Q: The target is small ribosomal subunit protein uS15c from Mamiellales.

Target sequence: MTRPNLDDESIQMFKTGPNDTGSSSLQIALLTKRIESLTEHLLVNKKDYACQRGLRILLGQRSRLMKYLMKKDRAEYERVMDGLNLRIKSA

Starting nanobody, numbered sequentially along the chain: QVQLVESGGGLVQAGGSLRLSCAASGFIFSMVLMAWYRQAPGKEREWVAAIVLSKGKTKYADSVKGRFTISRDNAKNTVYLQMNSLKPEDTAVYYCYVISEDQYWGQGTQVTVSA

Predicted complex (target, then binder):
């Protein structure tokens, strides 16, 4: 799996400025693209257990960044959640 | 923490239909793939169908294509497996499975198809 291109239009909307290459919002967006790629791969290659493990690791990394962003900047957290369709209703 | 609750299993005659449900609850904002597996007595657990939650793309095991349909209801956080034209070889415990930060399995629901 290759890393998503930082210049991808779907990623650029999450930059916090024109030179942003490492903010939490951008990192969450990049992780989301990798997660989507691995998920599509697993749909076809369901016995690829190394990919399953890698996917869970990426999901954990994203979850920690999202929790950090939520504490640091709630408005930005909401923007990222909405832009990436990461909202799943909980009880 | 994600909890998965299956329902809809039971006893049905061959050619009949059942609809399984898997309701997800808890903190699941990073759910990406839900799947159904099944395990018949004396056999290994086998994959049946899956759905990519973000895009709705589905895939089926060859043994169930054309008979089973996986779907989701985002408002209820529920995934369904519509099982039509059931055969005795479909008899198994059916498990809901989710990939999130961890792997989550439901407790299973028994499906028994009599000849």
């Amino acid at each position: 799996m290759t890393r998503p291109n930082l210049d991808d239009e779907s990623i650029q909307m999450f930059k916090t400025g024109p030179n942003d290459t490492g903010s939490s919002s951008l990192q969450i967006a990049l992780l989301t693209k990798r997660i989507e790629s691995l998920t599509e791969h697993l749909l076809v290659n369901k016995k690829d257990y190394a990919c399953q493990r890698g996917l869970r690791i990426l999901l954990g990394q994203r979850s920690r960044l999202m929790k950090y962003l939520m504490k640091k900047d709630r408005a930005e957290y909401e923007r990222v959640m909405d832009g990436l369709n990461l909202r799943i209703k909980s009880a | 923490q994600v909890q998965l609750v299956e329902s809809g299993g039971g006893l049905v005659q061959a050619g009949g239909s059942l609809r399984l449900s898997c309701a997800a609850s808890g903190f699941i904002f990073s759910m990406v793939l839900m799947a159904w597996y099944r395990q018949a007595p004396g056999k290994e657990r086998e994959w049946v169908a899956a759905i990519v939650l973000s895009k709705g793309k589905t895939k089926y095991a060859d043994s169930v294509k054309g008979r089973f349909t996986i779907s989701r209801d985002n408002a209820k956080n529920t995934v369904y497996l519509q099982m039509n034209s059931l055969k005795p070889e479909d008899t198994a415990v059916y498990y809901c499975y989710v990939i999130s930060e961890d792997q989550y399995w439901g407790q299973g629901t028994q499906v028994t198809v009599s000849a």

A: All structures and binding outcomes here are computed predictions, and none comes from an experiment.

Q: What does the binder edit pair F29Y+I99F do? F29 in CDR1 rests on target S63, M66 and M81, and I99 in CDR3 on target L55 and R56.

A: Predicted affinity is higher, making this the running best. Y29 keeps M66 and M81, while F99 adds target L42, Q52 and L59. The broad ring plausibly covers this leucine-rich helical surface better, though neither edit is tested alone.

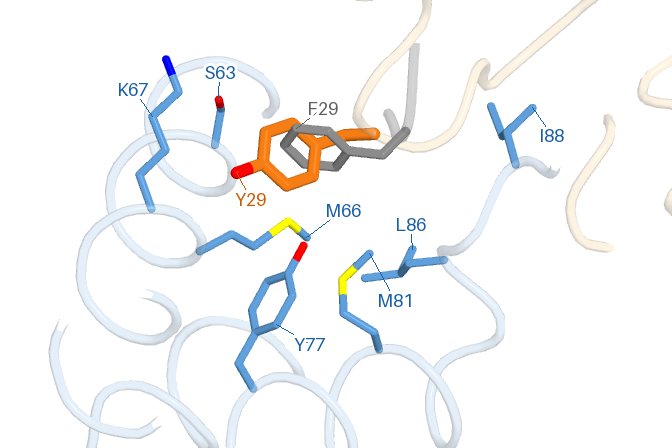
F29Y near target M66 and M81, with the old side chain gray, the new one orange and target residues blue. The close-ups each come from a single predicted structure, whose polar contacts are dashed; the text goes by what most predictions agree on, which may be fewer bonds.

Q: Next is S30P+V32L in CDR1. S30 grazes target R62 and I88, and V32 lies against target T39 and L59.

A: Predicted affinity is much lower, and no reliable binding pose emerges. A stiffer loop or bulkier side chain might fit poorly here, but there are no contacts to confirm that.

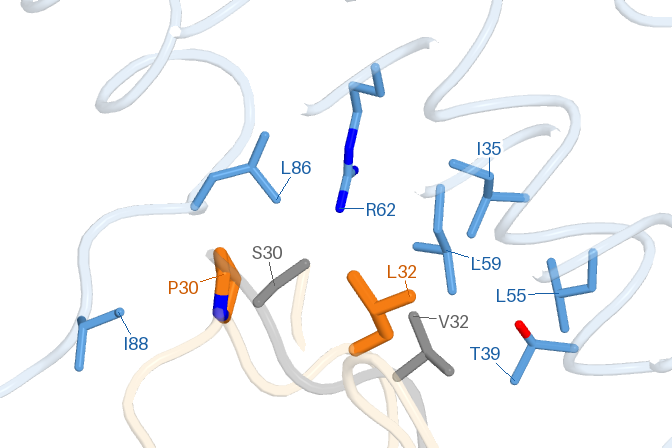
V32L and S30P near target T39, L59 and I88.

Q: And V32L+Q103E? V32 has the same partners, while Q103 in CDR3 brushes target Q52 and R56.

A: Again predicted affinity is far lower, with no trustworthy pose. Suspicion falls on the shared V32L, at least in these surroundings.

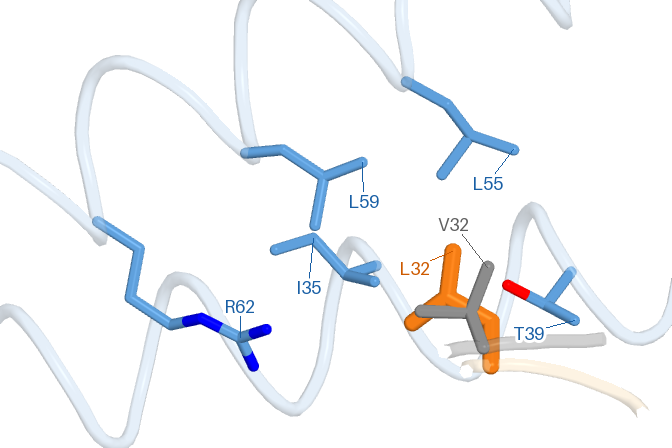
V32L among target I35, T39, L55 and L59.

Q: What about F27K+F99L? F27 in CDR1 skims target I88, and F99 covers target L42, Q52, L55, R56 and L59.

A: This variant has lower predicted affinity. The binder shifts, K27 finds no stable partner, and L99 reaches only target T39 and L55. Losing the ring's coverage is a likely cost.

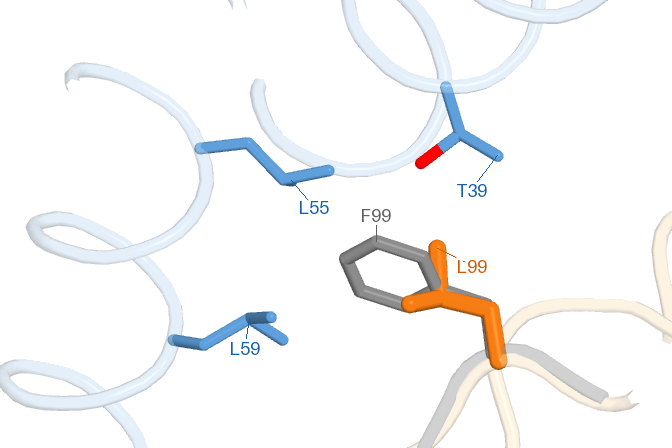
F99L near target T39 and L55, with the old binder overlaid on the new pose.

Q: Take F27W+Y29R+S30V+E101Q. F27 and S30 touch the target lightly, and Y29 sits on target M66 and M81. E101 in CDR3 contacts target L59 and hydrogen-bonds to target S63.

A: Predicted affinity is lower, and the pose is uncertain. Arginine may suit the methionine patch poorly, but four simultaneous edits obscure the cause.

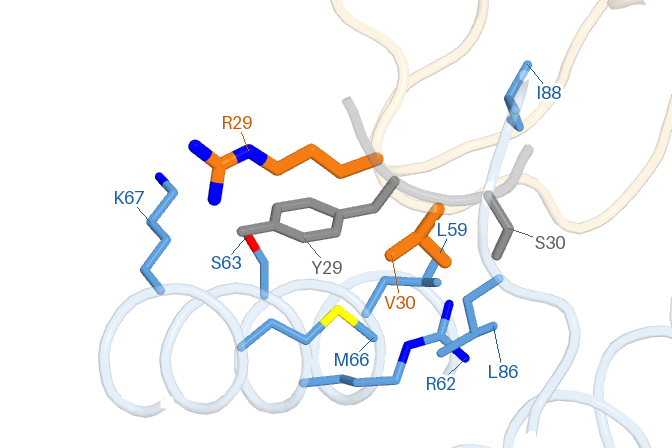
Y29R and S30V near target R62, M66 and I88, overlaid on the earlier pose.

Q: How does G26D+S100Q fare? G26 in CDR1 has no lasting target contact, and S100 in CDR3 just reaches target L59.

A: Its predicted affinity is much lower, with no dependable pose. The old contacts don't explain this; perhaps the loop needs glycine's flexibility.

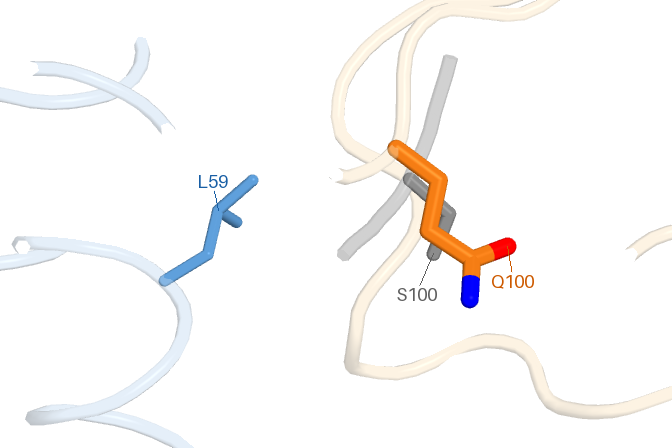
S100Q beside target L59.

Q: Then L33D+D102E. L33 in CDR1 presses on target T39 and L43, and D102 in CDR3 grazes target R56.

A: Predicted affinity ends up far lower, and the complex cannot be placed reliably. Burying aspartate against a largely nonpolar surface is the likelier problem.

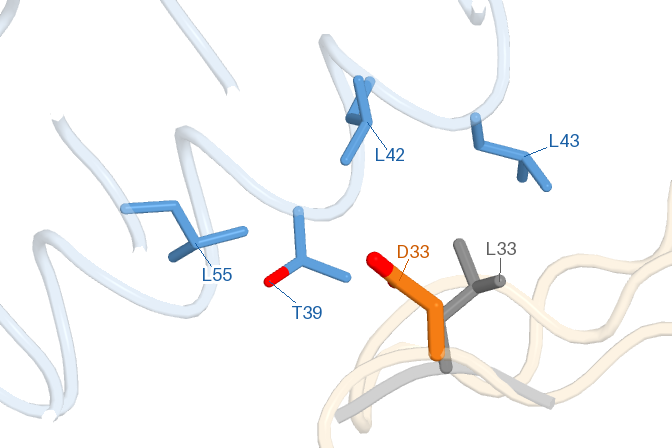
L33D near target T39, L42 and L43, overlaid on the earlier pose.

Q: In CDR2, what comes of S54F+T58M? S54 lies against target E36, and T58 brushes target L43.

A: The prediction is lower affinity. F54 meets target S10, E36 and L84 and makes a backbone hydrogen bond to E36, while M58 has no steady partner. The binder shifts and V32 loses target L59, so the new contacts may come at the expense of better ones.

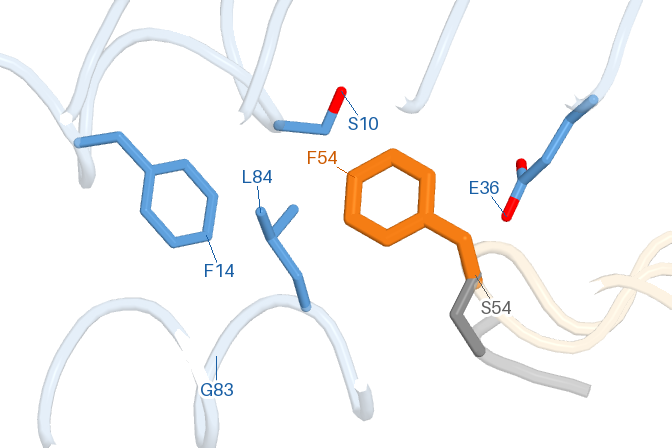
S54F near target S10, E36 and L84, with the old binder overlaid on the new pose.

Q: Consider S30P+V32I+T58I+S100N. V32 rests on target T39 and L59, and the other three touch the target only faintly.

A: Predicted affinity is lower. In a shifted pose, P30 meets target L86 and I88, and I32 meets target I35 and T39, while I58 and N100 hold no contact. Binder V52 loses target T39 and L43, which may outweigh the gains.

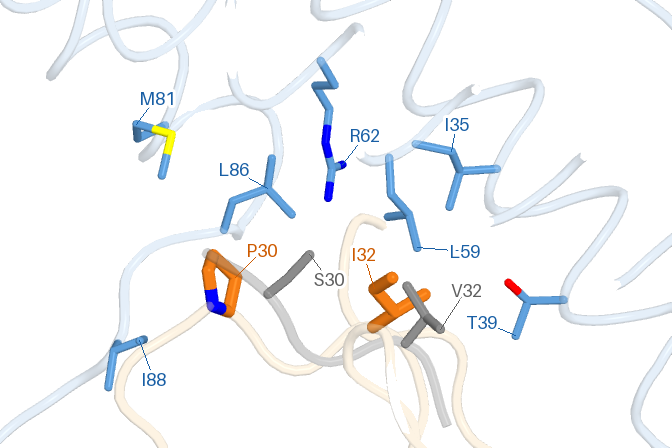
V32I and S30P near target I35, T39, L86 and I88.

Q: And V32L+F99L, at two positions that both contact target L59?

A: Here predicted affinity is much lower, with no credible pose. Both edits have appeared in unfavorable variants, and their effects cannot be separated.

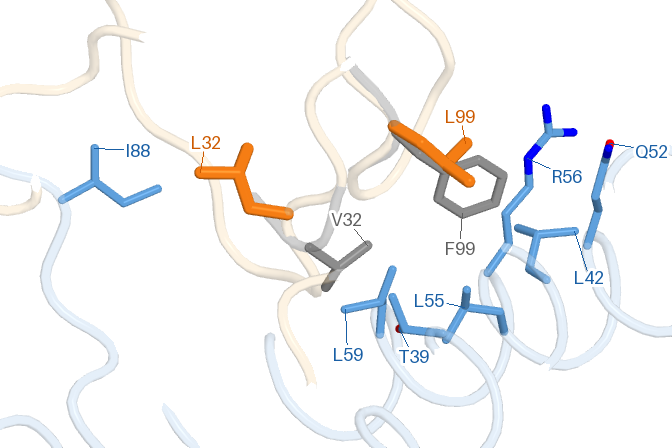
F99L and V32L near target L55 and L59, overlaid on the earlier pose.

Q: What of S30P+V32L+V52T+Q103E? V52 in CDR2 contacts target T39 and L43, and V32 target T39 and L59. S30 and Q103 make only glancing contacts.

A: Predicted affinity is higher, and this becomes the running best. P30 lies on target L59 and I88, L32 on target I35, L55 and L59, and E103 hydrogen-bonds to target Q52. T52 keeps valine's partners, while F99 loses target R56 and L59.

Leucine's longer reach seems to suit this nonpolar patch, given the right companions. V52T is the only edit not seen before, so it may help accommodate L32, but no variant isolates it.

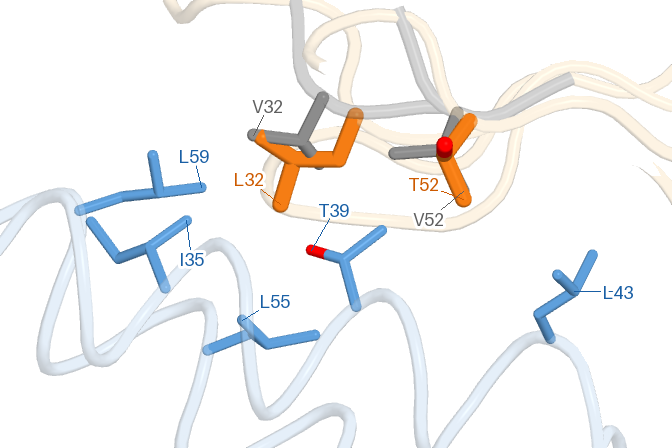
V32L and V52T near target I35, T39, L43, L55 and L59.

Q: From there, Y29F+P30T+T52V+E103Q? Y29 now touches target L59, and the other three hold the contacts just described.

A: That leaves predicted affinity far lower and the pose unresolved. L32 is again paired with V52, which fits the idea that it depends on its companions, although any of these edits could contribute.

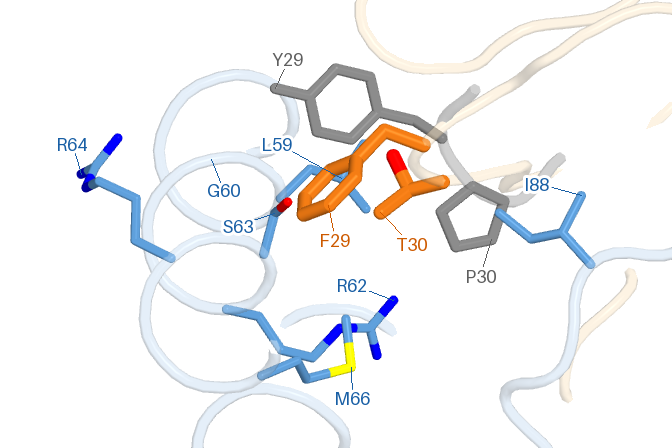
Y29F and P30T near target L59, S63 and I88, overlaid on the earlier pose.

Q: Next, S54T+Y97N+D102A+E103Y. S54 hydrogen-bonds to target E36, and D102 forms a salt bridge with target R56. Y97 in CDR3 grazes target Q52, to which E103 hydrogen-bonds.

A: Predicted affinity is about unchanged, so the running best stays. T54 still touches E36, but N97 and A102 have no stable partners. Y103 rests on Q52 and hydrogen-bonds to the backbone of target K46. Either the lost polar bonds matter little or the new contacts offset them.

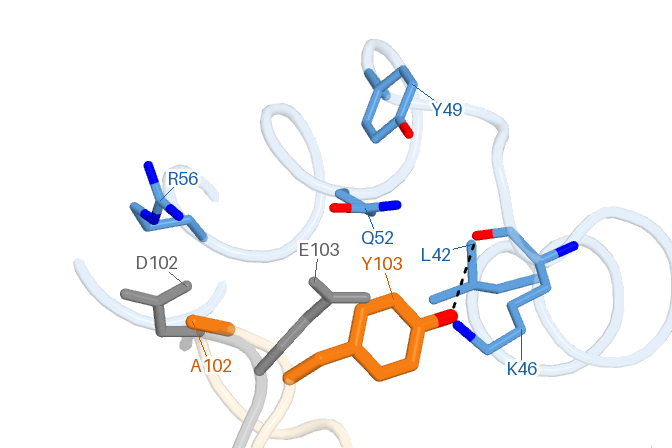
E103Y and D102A near target K46, Q52 and R56.

Q: What happens with I28T+L53M? I28 in CDR1 skims target I88, and L53 in CDR2 has no steady target contact.

A: Predicted affinity is higher, and both edits join the running best. T28 still only skims I88 and M53 gains no partner, so the contacts leave the improvement unexplained.

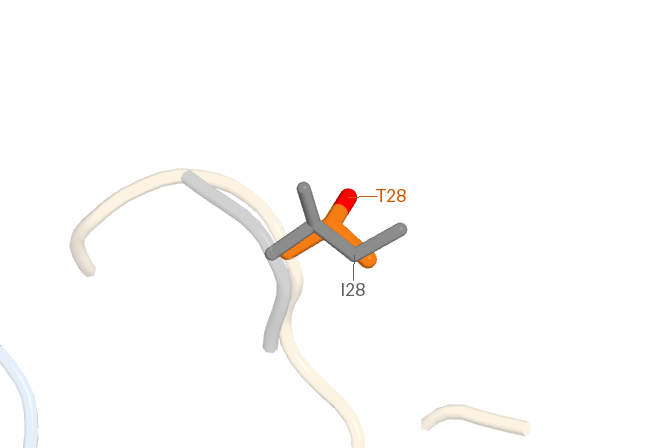
I28T, with no target residue close enough to draw.

Q: And P30E+L33I? P30 lies on target L59 and I88, and L33 on target L43.

A: This pair gives higher predicted affinity and is carried forward. E30 forms a salt bridge with target R62, and I33 spans target T39, L42 and L43. Charge pairing and broader nonpolar contact could both help, even though the binder loses its S54 hydrogen bond and D102 salt bridge.

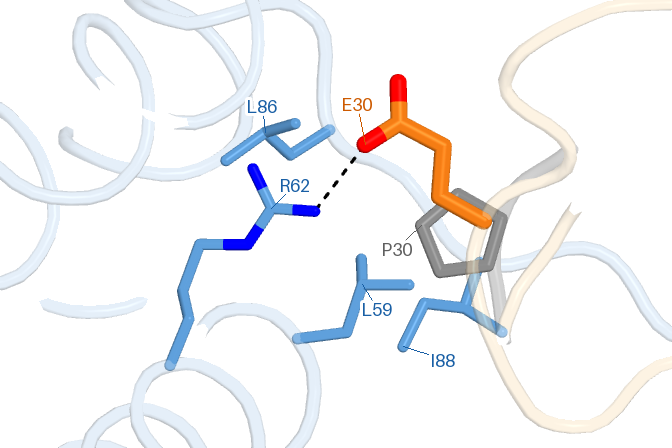
P30E near target R62, L59 and I88.

Q: How about L32R+E101Q? L32 nestles against target I35, L55 and L59, while E101 now just brushes target R56 and L59.

A: Predicted affinity is much lower, with no convincing pose. Forcing a charge among three aliphatic side chains is probably costly, though E101Q may contribute.

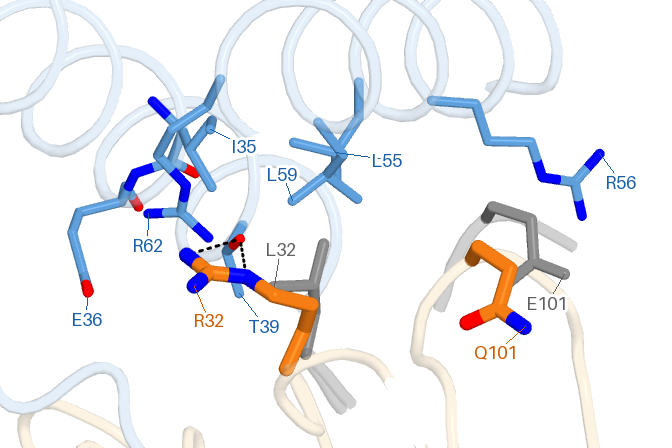
L32R and E101Q near target I35, L55, R56 and L59.

Q: What does E30T+F99R do? E30 pairs with target R62, and F99 covers target L42, Q52 and L55.

A: It brings far lower predicted affinity and a shifted pose. T30 touches target L86 and hydrogen-bonds to the backbone of target R87, while R99 contacts target T39 and L55 and hydrogen-bonds to target Q52. These bonds apparently cannot replace the salt bridge and aromatic packing, and binder Y29 and L32 lose contacts too.

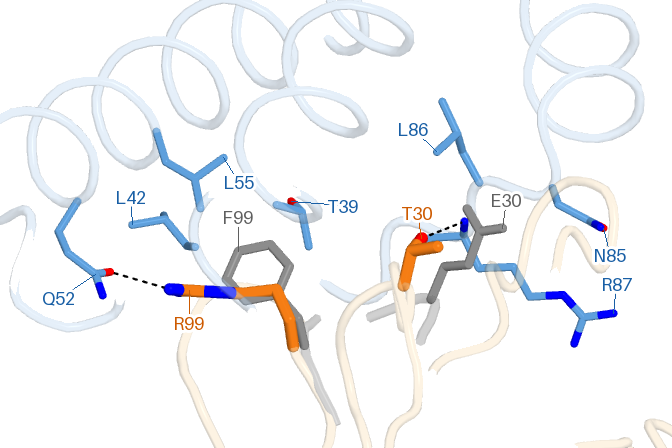
F99R and E30T near target Q52, L55, L86 and R87, with the old binder overlaid on the new pose.

Q: Which design is best overall?

A: The one carrying I28T+F29Y+S30E+V32L+L33I+V52T+L53M+I99F+Q103E. Its predicted affinity is much higher than the starting design's, and its interface is modelled with confidence.

Final sequence: QVQLVESGGGLVQAGGSLRLSCAASGFTYEMLIMAWYRQAPGKEREWVAAITMSKGKTKYADSVKGRFTISRDNAKNTVYLQMNSLKPEDTAVYYCYVFSEDEYWGQGTQVTVSA

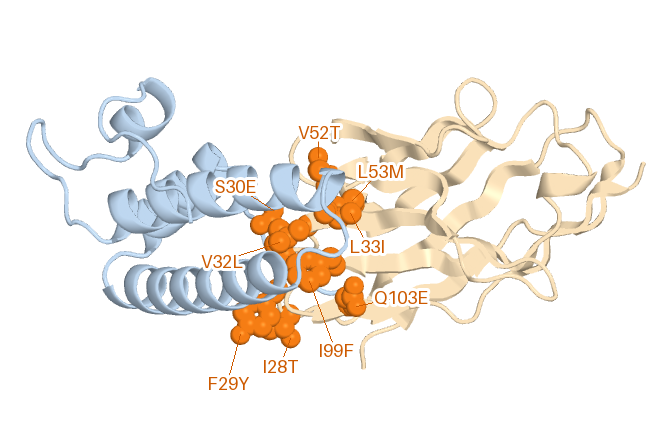
The final complex, with the target pale blue, the binder pale orange and side chains that differ from the start as orange spheres.

Q: So what does this target want from a binder?

A: The predictions favor nonpolar coverage of its helical face, formed by target I35, T39, L42, L43, L55 and L59. On the binder, that means aliphatic side chains at 32 and 33, an aromatic ring at 99, and tyrosine at 29 against target L59 and S63. Leucine at 32 is favored only in combination, and every favorable variant containing it also has threonine at 52.

Around that core, the favored design pairs binder E30 with target R62 and binder K57 with target E40, and hydrogen-bonds binder E103 to target Q52. The salt bridge from binder D102 appears dispensable.

The predictions argue against charges at binder positions 32, 33 or 99, against shrinking the ring at 99, and against extra contacts that pull the binder out of its pose. Because the edits come in groups, each of these preferences remains an inference.